The starting design is an antibody Fv modelled against the strands and nearby loops of FabZ, the 3-hydroxyacyl-[acyl-carrier-protein] dehydratase of Geotalea uraniireducens. All structures and binding changes here are computed predictions, not measurements.

Target sequence: MDINEIMKILPHRFPFLMVDRIVEMEPGKRCVGLKNVTINEPFFQGHFPGHPVMPGVLIVEAMAQVAGIMAYLASDDETRKKVSYFMAIDNAKFRKPVFPGDQLRIEVETIFSRRGIWSVAGKAYVDGVLATEAELKATFAEKAK

Starting design: VH: QVQLQESGPGLVKPSETLSLTCTVSGFPVGNYSWHWVRQAPGKGLEWLGVIFGDRNTLYNTPFTSRLTISVDTSKNQFSLKLSSVTAADTAVYYCARITFLMDVHWGQGTLVTVSS VL: EIVLTQSPDFQSVTPKEKVTITCRASQSIDDYLHWYQQKPDQSPKLLIKHANQLESGIPSRFSGSGSGTDFTLTINSLEAEDAATYYCQQNLDYPLTFGQGTKLEIK

Predicted structure:
Amino acid sequence: MDINEIMKILPHRFPFLMVDRIVEMEPGKRCVGLKNVTINEPFFQGHFPGHPVMPGVLIVEAMAQVAGIMAYLASDDETRKKVSYFMAIDNAKFRKPVFPGDQLRIEVETIFSRRGIWSVAGKAYVDGVLATEAELKATFAEKAK
Amino acid sequence: QVQLQESGPGLVKPSETLSLTCTVSGFPVGNYSWHWVRQAPGKGLEWLGVIFGDRNTLYNTPFTSRLTISVDTSKNQFSLKLSSVTAADTAVYYCARITFLMDVHWGQGTLVTVSS
Amino acid sequence: EIVLTQSPDFQSVTPKEKVTITCRASQSIDDYLHWYQQKPDQSPKLLIKHANQLESGIPSRFSGSGSGTDFTLTINSLEAEDAATYYCQQNLDYPLTFGQGTKLEIK
């Protein structure tokens, strides 16, 4: 699944769309995405001058985008019209820093899904070493006004 | 429902290439990551490597120069090639699917003997 | 590489007794530790995942405990069919690694 197909599923756009490709997919069960981290990322302007390191919270955001694609492909047409809201981010650990030149391999697997609530485990690897992990809980709801 | 079956020659001569195929049933081979694990007679389990859905691979350090894992989507198979084998490569070879939440599936295993 | 060291290497046990097998990791692996049973001429069979989660279809006499570096597999009332080799395995980082195994035999 290339970026063009991803943009048909996710509403995110530059500079907030993180996921470049989906490379493994089992709808509703697991998904693997890739994020290329480059020196041109907008967040390196402020994080940190002279010391570019990817913000850990944006790695978790990338996990959520991969999980969002997984959940969308398992959802009916009515749910696909809704927006997702974070309910919780649990057990987040930032084990190794991520730098320009790294590729994140982002793996997500569903822990459970019930009545529009998704609990998903996520891991982000660089060269087979776990850099970041978290549990994500989200719900689909009508757009708030 | 995912089923894995190893196949290939049971006997390989020293210095030749060991070649095994794992046939996948019940799921498209291109949508998962796939593992090879081996077990020498009377010894423990040894992880050899993994191939991911983008065809990138990670190999266990002792095997990086000799091991090739590949995927054939038209046959729904993935394969192992281990070059320059010696008697130390005699083992039961398993193909496996292993996820980080431990949804695991093992093949039956196939014995490969390296002998003159 | 994360090294897993099991203890004991071998144990001869009486049916209905409690059996304890330990696994020690060379660094903290949180709960990324799993237990397999392997009988002769069979593939490994997953028993316990994530240190303490019993796999579906595994008898409740099997349990797991521990976190970080020290883990335990317990068989509360050993049955004759439990004679096998037991392996711990971690999946925190690649390469995946296994303990050297613990062989249980019936007296």

H: and L: mark the antibody's heavy and light chains, each numbered sequentially; unprefixed residues belong to the target. CDR-H1 lies against E24 and E26, CDR-H2 meets R105, and CDR-H3 covers the strands bearing E109 and K123. The light chain reaches K93, R95, E133 and the stretch around G128. Each step mutates the baseline, the best design so far.

## Step 1

Problem: Does H:F52Q strengthen, weaken or preserve predicted binding?

Solution: It preserves it, by this estimate, and is not kept. In CDR-H2, the phenylalanine rests against R105. Glutamine maintains that contact and adds a hydrogen bond, suggesting that a neutral polar side chain can stand in for the ring.

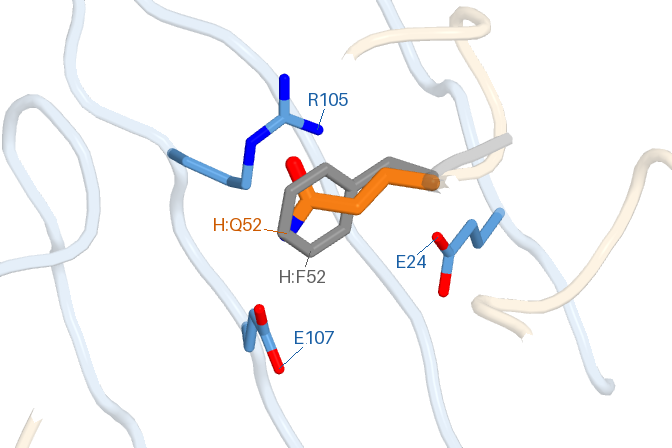
H:F52Q near E24, R105 and E107, with the old side chain gray, the new one orange and target residues blue. The close-ups each come from a single predicted structure, whose polar contacts are dashed; the text counts only contacts that most of the models share.

## Step 2

Problem: With H:Y32H+H:L101M, would the antibody be expected to hold the target more firmly?

Solution: Yes, slightly more firmly in the model, and both mutations join the baseline. In CDR-H1, histidine keeps the tyrosine's contact with E26 but not with R30. In CDR-H3, methionine retains the backbone hydrogen bond to E109 while trading contact with A121 for I111. Its flexible, nonpolar side chain may suit that isoleucine, but neither mutation can be credited alone.

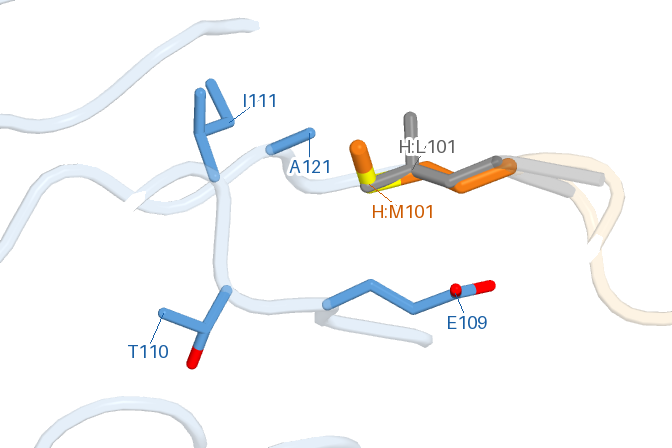
H:L101M beside E109, I111 and A121.

## Step 3

Problem: Sort L:D93W by its predicted effect: stronger binder, weaker binder or no change.

Solution: A much weaker binder is predicted, so the baseline stands. The CDR-L3 aspartate touches V129 and hydrogen-bonds to the backbone of L130. Tryptophan spreads across K96, V129 and L130 but loses that bond. Extra bulk appears to be a poor substitute for a small, well-placed acceptor.

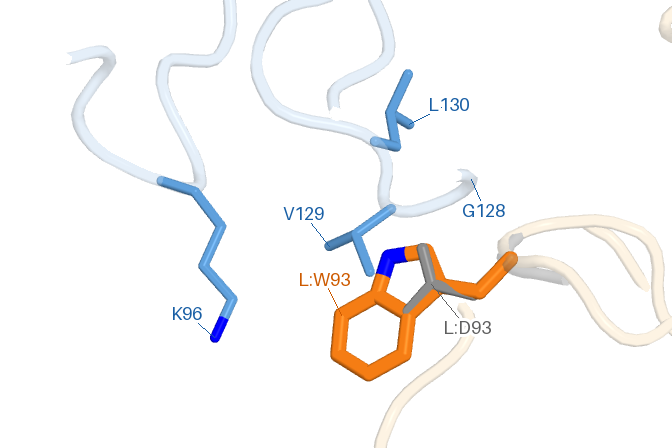
L:D93W with K96, V129 and L130.

## Step 4

Problem: Is H:F100N predicted to bind worse than the baseline?

Solution: Yes, it is computed to be worse and is discarded. The CDR-H3 phenylalanine lies across E107, V108, E109, A121 and K123. Asparagine hydrogen-bonds to E107 and Y125 and keeps a backbone bond to E109, but packs only against K123. Even charged side chains have nonpolar stems, and covering these with a ring probably matters more than the new bonds.

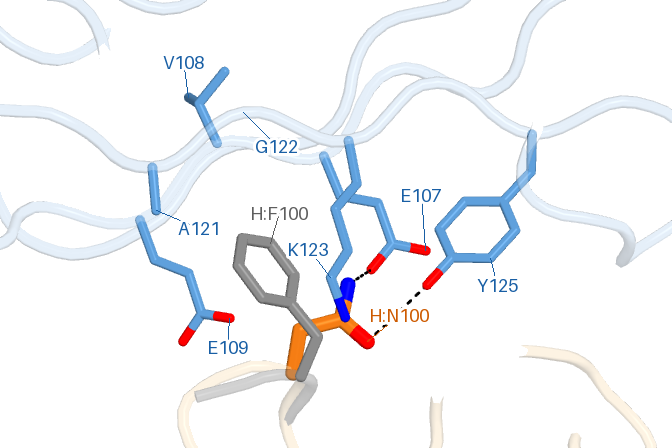
H:F100N among E107, E109, K123 and Y125.

## Step 5

Problem: Would dropping L:Y32D mean missing a better predicted binder?

Solution: Yes, modelled binding improves slightly, and the mutation is kept. The CDR-L1 tyrosine contacts K123 and hydrogen-bonds to E133. Aspartate instead forms a salt bridge with K123, an attraction that seems to outweigh sitting near the similarly charged E133.

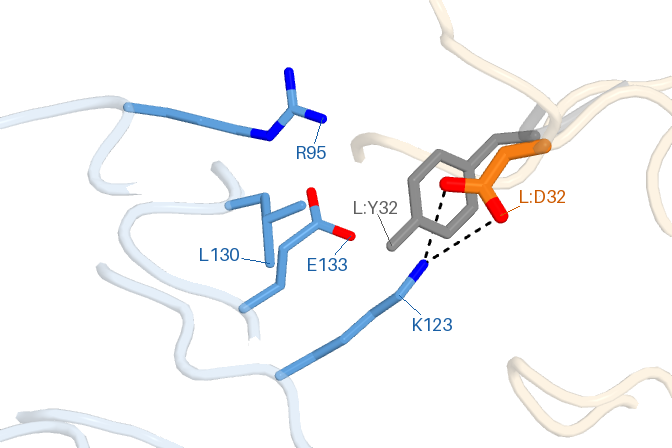
L:Y32D beside K123 and E133.

## Step 6

Problem: What is your best estimate for H:S33Y: does it strengthen, weaken or preserve binding?

Solution: It weakens it greatly, by this estimate, and is rejected. The CDR-H1 serine hydrogen-bonds to E24 through both backbone and side chain. With tyrosine, the antibody cannot be placed reliably on the target. A rigid ring may not fit here, though there are no dependable new contacts to confirm that.

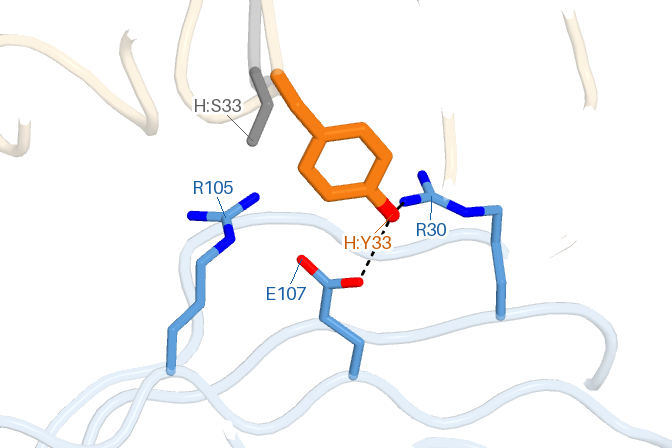
H:S33Y near R30, R105 and E107, with the old binder laid onto the new pose.

## Step 7

Problem: Would H:F52Q+L:Y94S give a firmer predicted hold?

Solution: No, a far looser one is predicted, and neither mutation is kept. In the baseline, H:F52 meets R105, while L:Y94 in CDR-L3 rests on G128 and shares a backbone hydrogen bond with it. The variant has no trustworthy binding arrangement. Since H:F52Q is tolerated in step 1, suspicion falls on losing the tyrosine, but the baseline has changed and the combination could be responsible.

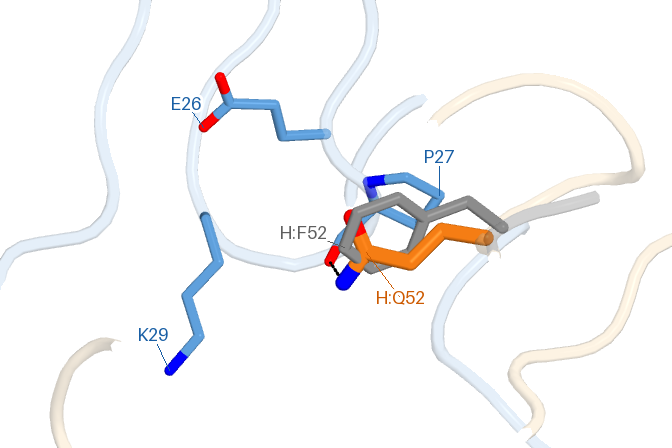
H:F52Q near E26, P27 and K29, with the old binder superimposed on the new pose.

## Step 8

Problem: Which prediction fits L:D93N: stronger binder, weaker binder or no change?

Solution: A slightly stronger binder is predicted, and it becomes the baseline. Asparagine preserves both the V129 contact and the hydrogen bond to the L130 backbone, so the contacts do not explain the gain. Together with step 3, this suggests that the site needs a compact hydrogen-bonding group but no negative charge.

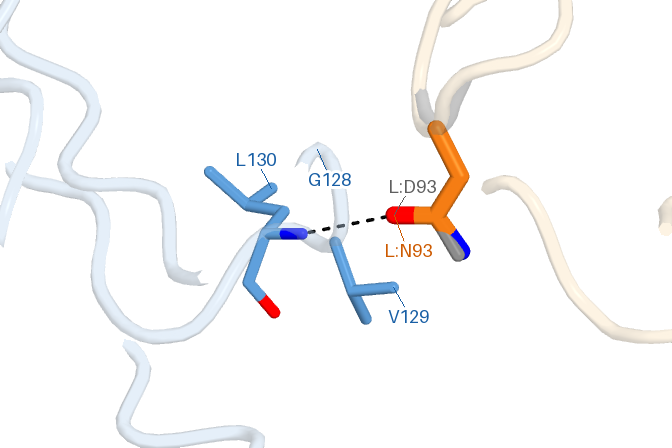
L:D93N alongside G128, V129 and L130.

## Step 9

Problem: Is the H:L58Y variant expected to bind worse than the baseline?

Solution: No, the predictions are comparable, and leucine stays. This CDR-H2 residue only grazes G128. Tyrosine makes fuller contact, while H:S33 loses its backbone bond to E24. Added packing at this edge seems to offer little overall.

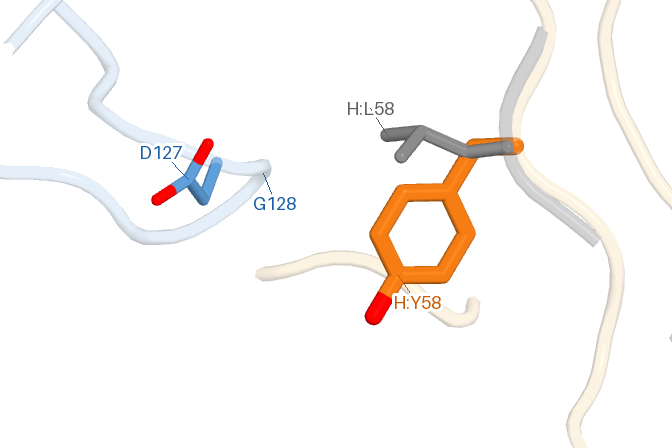
H:L58Y next to D127 and G128.

## Step 10

Problem: Would leaving out the reversion H:H32Y sacrifice a better predicted binder?

Solution: No, computed binding is about the same, so histidine remains. Both rings lie against E26, and tyrosine adds a hydrogen bond to it. Other contacts shift, including loss of the H:D54 salt bridge to R105, so gains and losses may cancel.

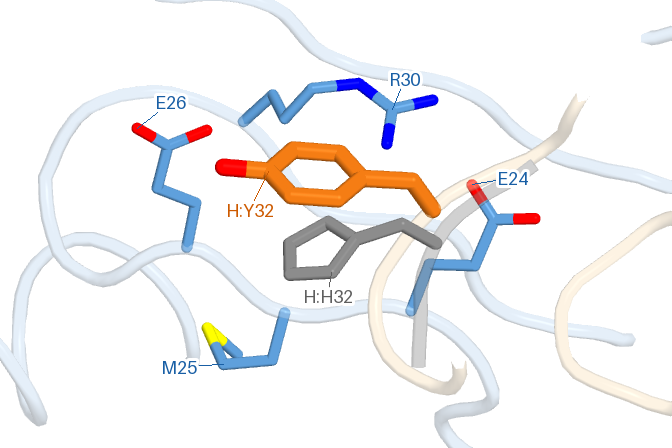
H:H32Y with E24, M25, E26 and R30.

## Step 11

Problem: Would you estimate that H:S33R strengthens, weakens or preserves binding?

Solution: It preserves it, by this estimate, and is not adopted. Serine's backbone bond to E24 gives way to arginine salt bridges with E24 and E107, perhaps offset by the nearby positive charge of R30. Arginine is large but flexible, so tyrosine's result in step 6 probably reflects shape or chemistry more than size alone.

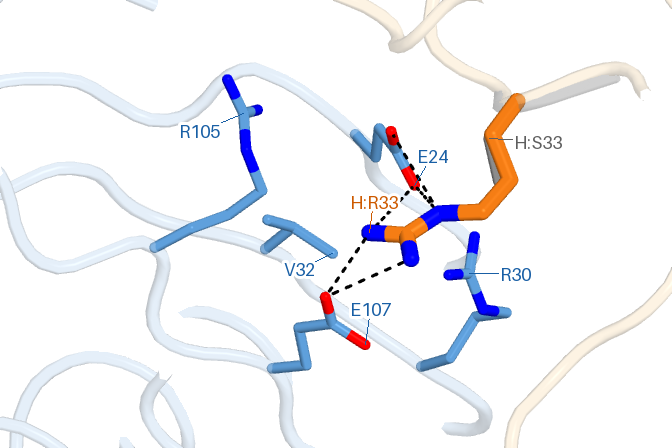
H:S33R among E24, R30, R105 and E107.

## Step 12

Problem: With the reversion H:M101L, would the modelled hold be firmer?

Solution: No, it is predicted to be about as firm as before, and methionine stays. Leucine loses the I111 contact but keeps the packing and backbone bond with E109. Neither mutation from step 2 makes a clear difference when reversed alone on this baseline, so that small gain remains unassigned.

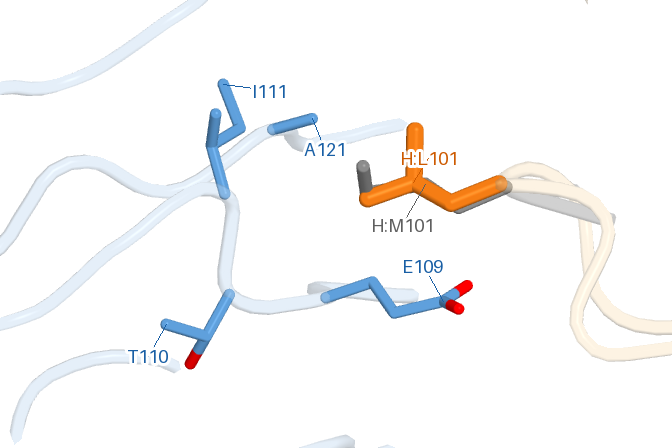
H:M101L beside E109, I111 and A121.

## Step 13

Problem: Classify the prediction for H:F100V+L:L92F as stronger binder, weaker binder or no change.

Solution: A weaker binder is predicted, and the pair is dropped. Valine touches only E107 and Y125, giving up the ring's broad coverage and the backbone bond to E109. In CDR-L3, phenylalanine keeps leucine's contact with L130 and also reaches R95. Step 4 makes the loss of H:F100 the likelier cause, although this pair does not isolate it.

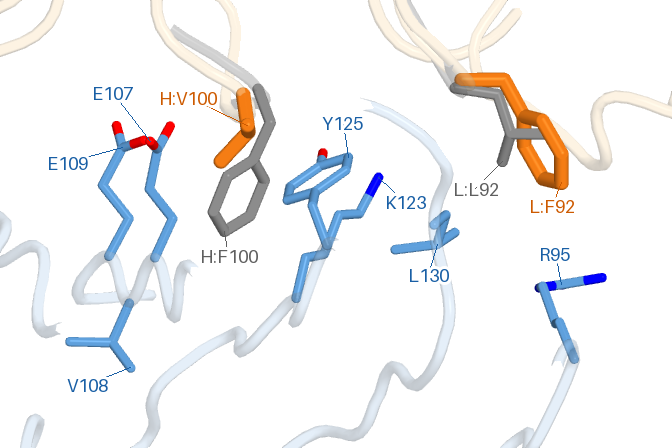
H:F100V+L:L92F with R95, E107, E109, Y125 and L130.

## Step 14

Problem: Does L:D30E bind worse than the baseline in the model?

Solution: No, predicted binding is comparable, and aspartate is retained. Either acid at this CDR-L1 position forms salt bridges with K93 and R95 while lying near the negative E133. Glutamate adds packing against K93, but the shared charge appears to matter more than length.

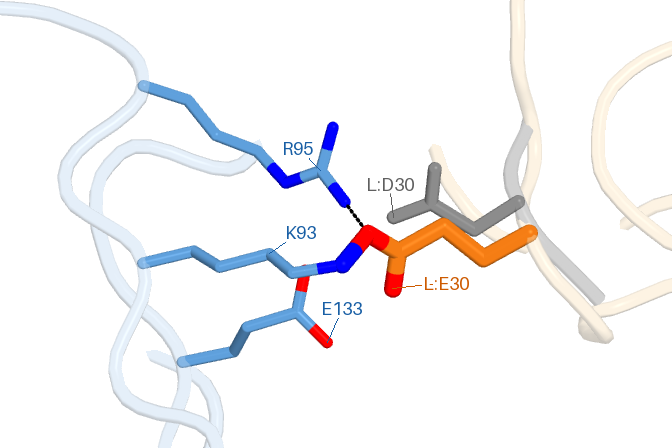
L:D30E near K93, R95 and E133.

## Step 15

Problem: If H:F100R+L:D32Y were left off the panel, would a better predicted binder be missed?

Solution: No, predicted binding declines sharply, so the pair is dropped. Arginine forms a salt bridge with E107 and a hydrogen bond with Y125, but abandons much of phenylalanine's packing across the strands. The light-chain reversion exchanges the K123 salt bridge for packing and a hydrogen bond to E133. Both may contribute, given steps 4 and 5.

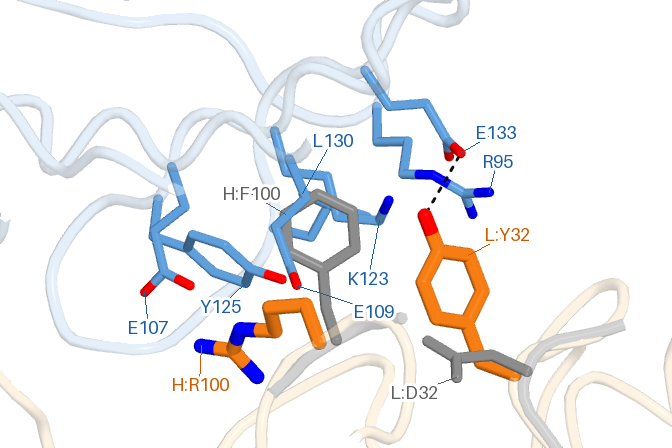
H:F100R+L:D32Y among E107, K123, Y125 and E133.

## Step 16

Problem: Is H:N31Q+H:N56S expected to strengthen, weaken or preserve binding?

Solution: It strengthens it slightly, by this estimate, and both mutations enter the baseline. In CDR-H1, glutamine bonds to the M25 backbone through its side chain, where asparagine uses its own backbone. In CDR-H2, serine turns a marginal contact with R105 into a hydrogen bond. H:D54 also gains contact with L34. Better-placed polar groups may explain the gain, but their separate contributions are unknown.

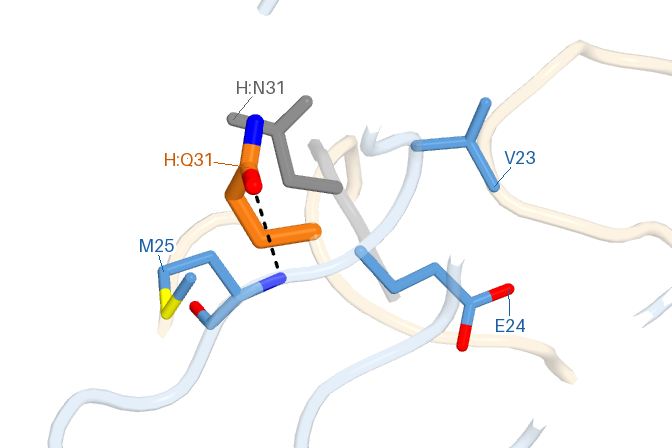
H:N31Q alongside V23, E24 and M25.

## Step 17

Problem: Would an antibody carrying H:D54I+L:D32E be predicted to hold on more firmly?

Solution: No, less firmly in the model, and the baseline stands. H:D54 in CDR-H2 touches V23 and L34 and forms a salt bridge with R105. Isoleucine finds no consistent contact, and neighboring H:G53 loses its backbone bond to E24. L:E32 keeps the K123 salt bridge, though close to the negative E133. The heavy-chain losses look the likelier cause, without clearing the glutamate.

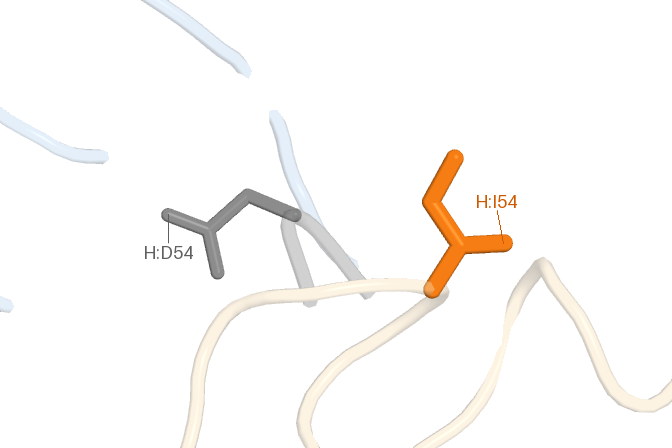
H:D54I with the old binder laid onto the new pose and no target residue close enough to draw.

## Step 18

Problem: In which predicted bin does L:D30E+L:L92Y belong: stronger binder, weaker binder or no change?

Solution: It is computed to be a slightly weaker binder and is not kept. Glutamate maintains the salt bridges to K93 and R95, and tyrosine contacts L130 as leucine does. These contacts leave the decline unexplained. L:D30E alone is neutral on an earlier baseline, which tentatively points to the tyrosine or the combination.

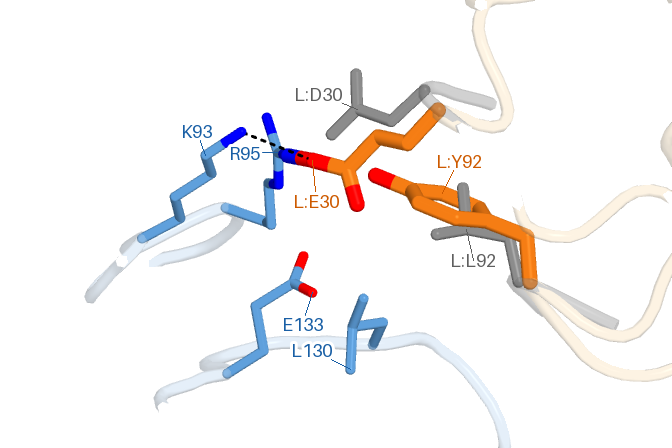
L:D30E+L:L92Y with K93, R95, L130 and E133.

## Step 19

Problem: Is H:F52E+H:R97N a worse predicted binder than the baseline?

Solution: Yes, it is predicted to be far worse and is rejected. In the baseline, H:F52 leans on R105 and H:R97 in CDR-H3 forms a salt bridge with E26. The variant's placement is too uncertain to interpret. Removing a positive charge and adding a negative one near an acid-rich surface is a plausible cause, but neither mutation is tested alone.

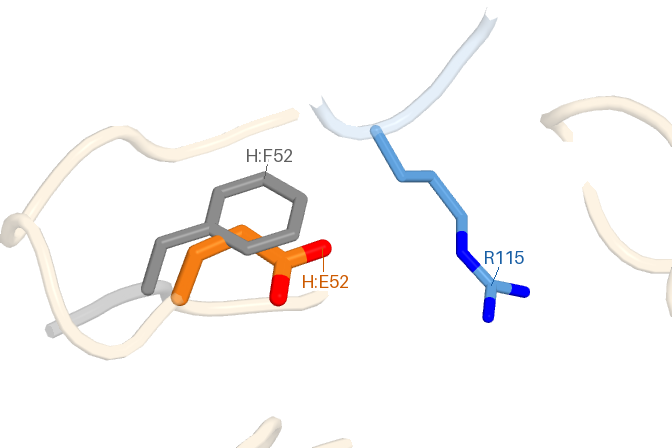
H:F52E near R115, with the old binder overlaid on the new pose.

## The resulting design

The best design is the baseline from step 16, carrying H:N31Q+H:Y32H+H:N56S+H:L101M+L:Y32D+L:D93N. Each accepted step is slight, yet together they give far better predicted binding than the start.

Final design: VH: QVQLQESGPGLVKPSETLSLTCTVSGFPVGQHSWHWVRQAPGKGLEWLGVIFGDRSTLYNTPFTSRLTISVDTSKNQFSLKLSSVTAADTAVYYCARITFMMDVHWGQGTLVTVSS VL: EIVLTQSPDFQSVTPKEKVTITCRASQSIDDDLHWYQQKPDQSPKLLIKHANQLESGIPSRFSGSGSGTDFTLTINSLEAEDAATYYCQQNLNYPLTFGQGTKLEIK

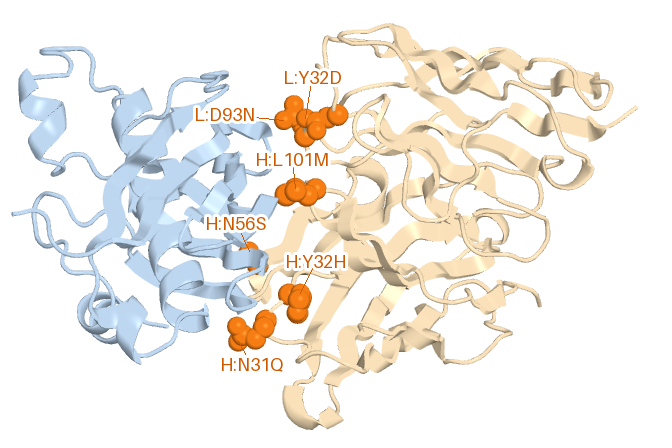
The final complex, with the target pale blue, the binder pale orange and side chains that differ from the start as orange spheres.

## What the predictions favor

At the center, the predictions favor phenylalanine at H:100, covering the strands around E107, E109 and K123. Beside it, methionine or leucine at H:101 supplies packing and a backbone bond to E109.

Around this center, the favored designs match charges: an acid at L:30 for K93 and R95, aspartate at L:32 for K123, aspartate at H:54 for R105, and arginine at H:97 for E26. The evidence for the last two comes only from paired mutations, as does the case for retaining L:Y94 against G128.

Neutral polar groups complete the modelled interface. Asparagine at L:93 suits the L130 backbone, and H:Q31 and H:S56 are favored together against M25 and R105. H:32 accepts histidine or tyrosine, and H:33 serine or arginine.

The predictions argue against tyrosine at H:33 and tryptophan at L:93, and give no support to an aromatic residue at L:92. They also discourage trading the H:F100 ring for a smaller or charged side chain, even one that makes new hydrogen bonds or a salt bridge.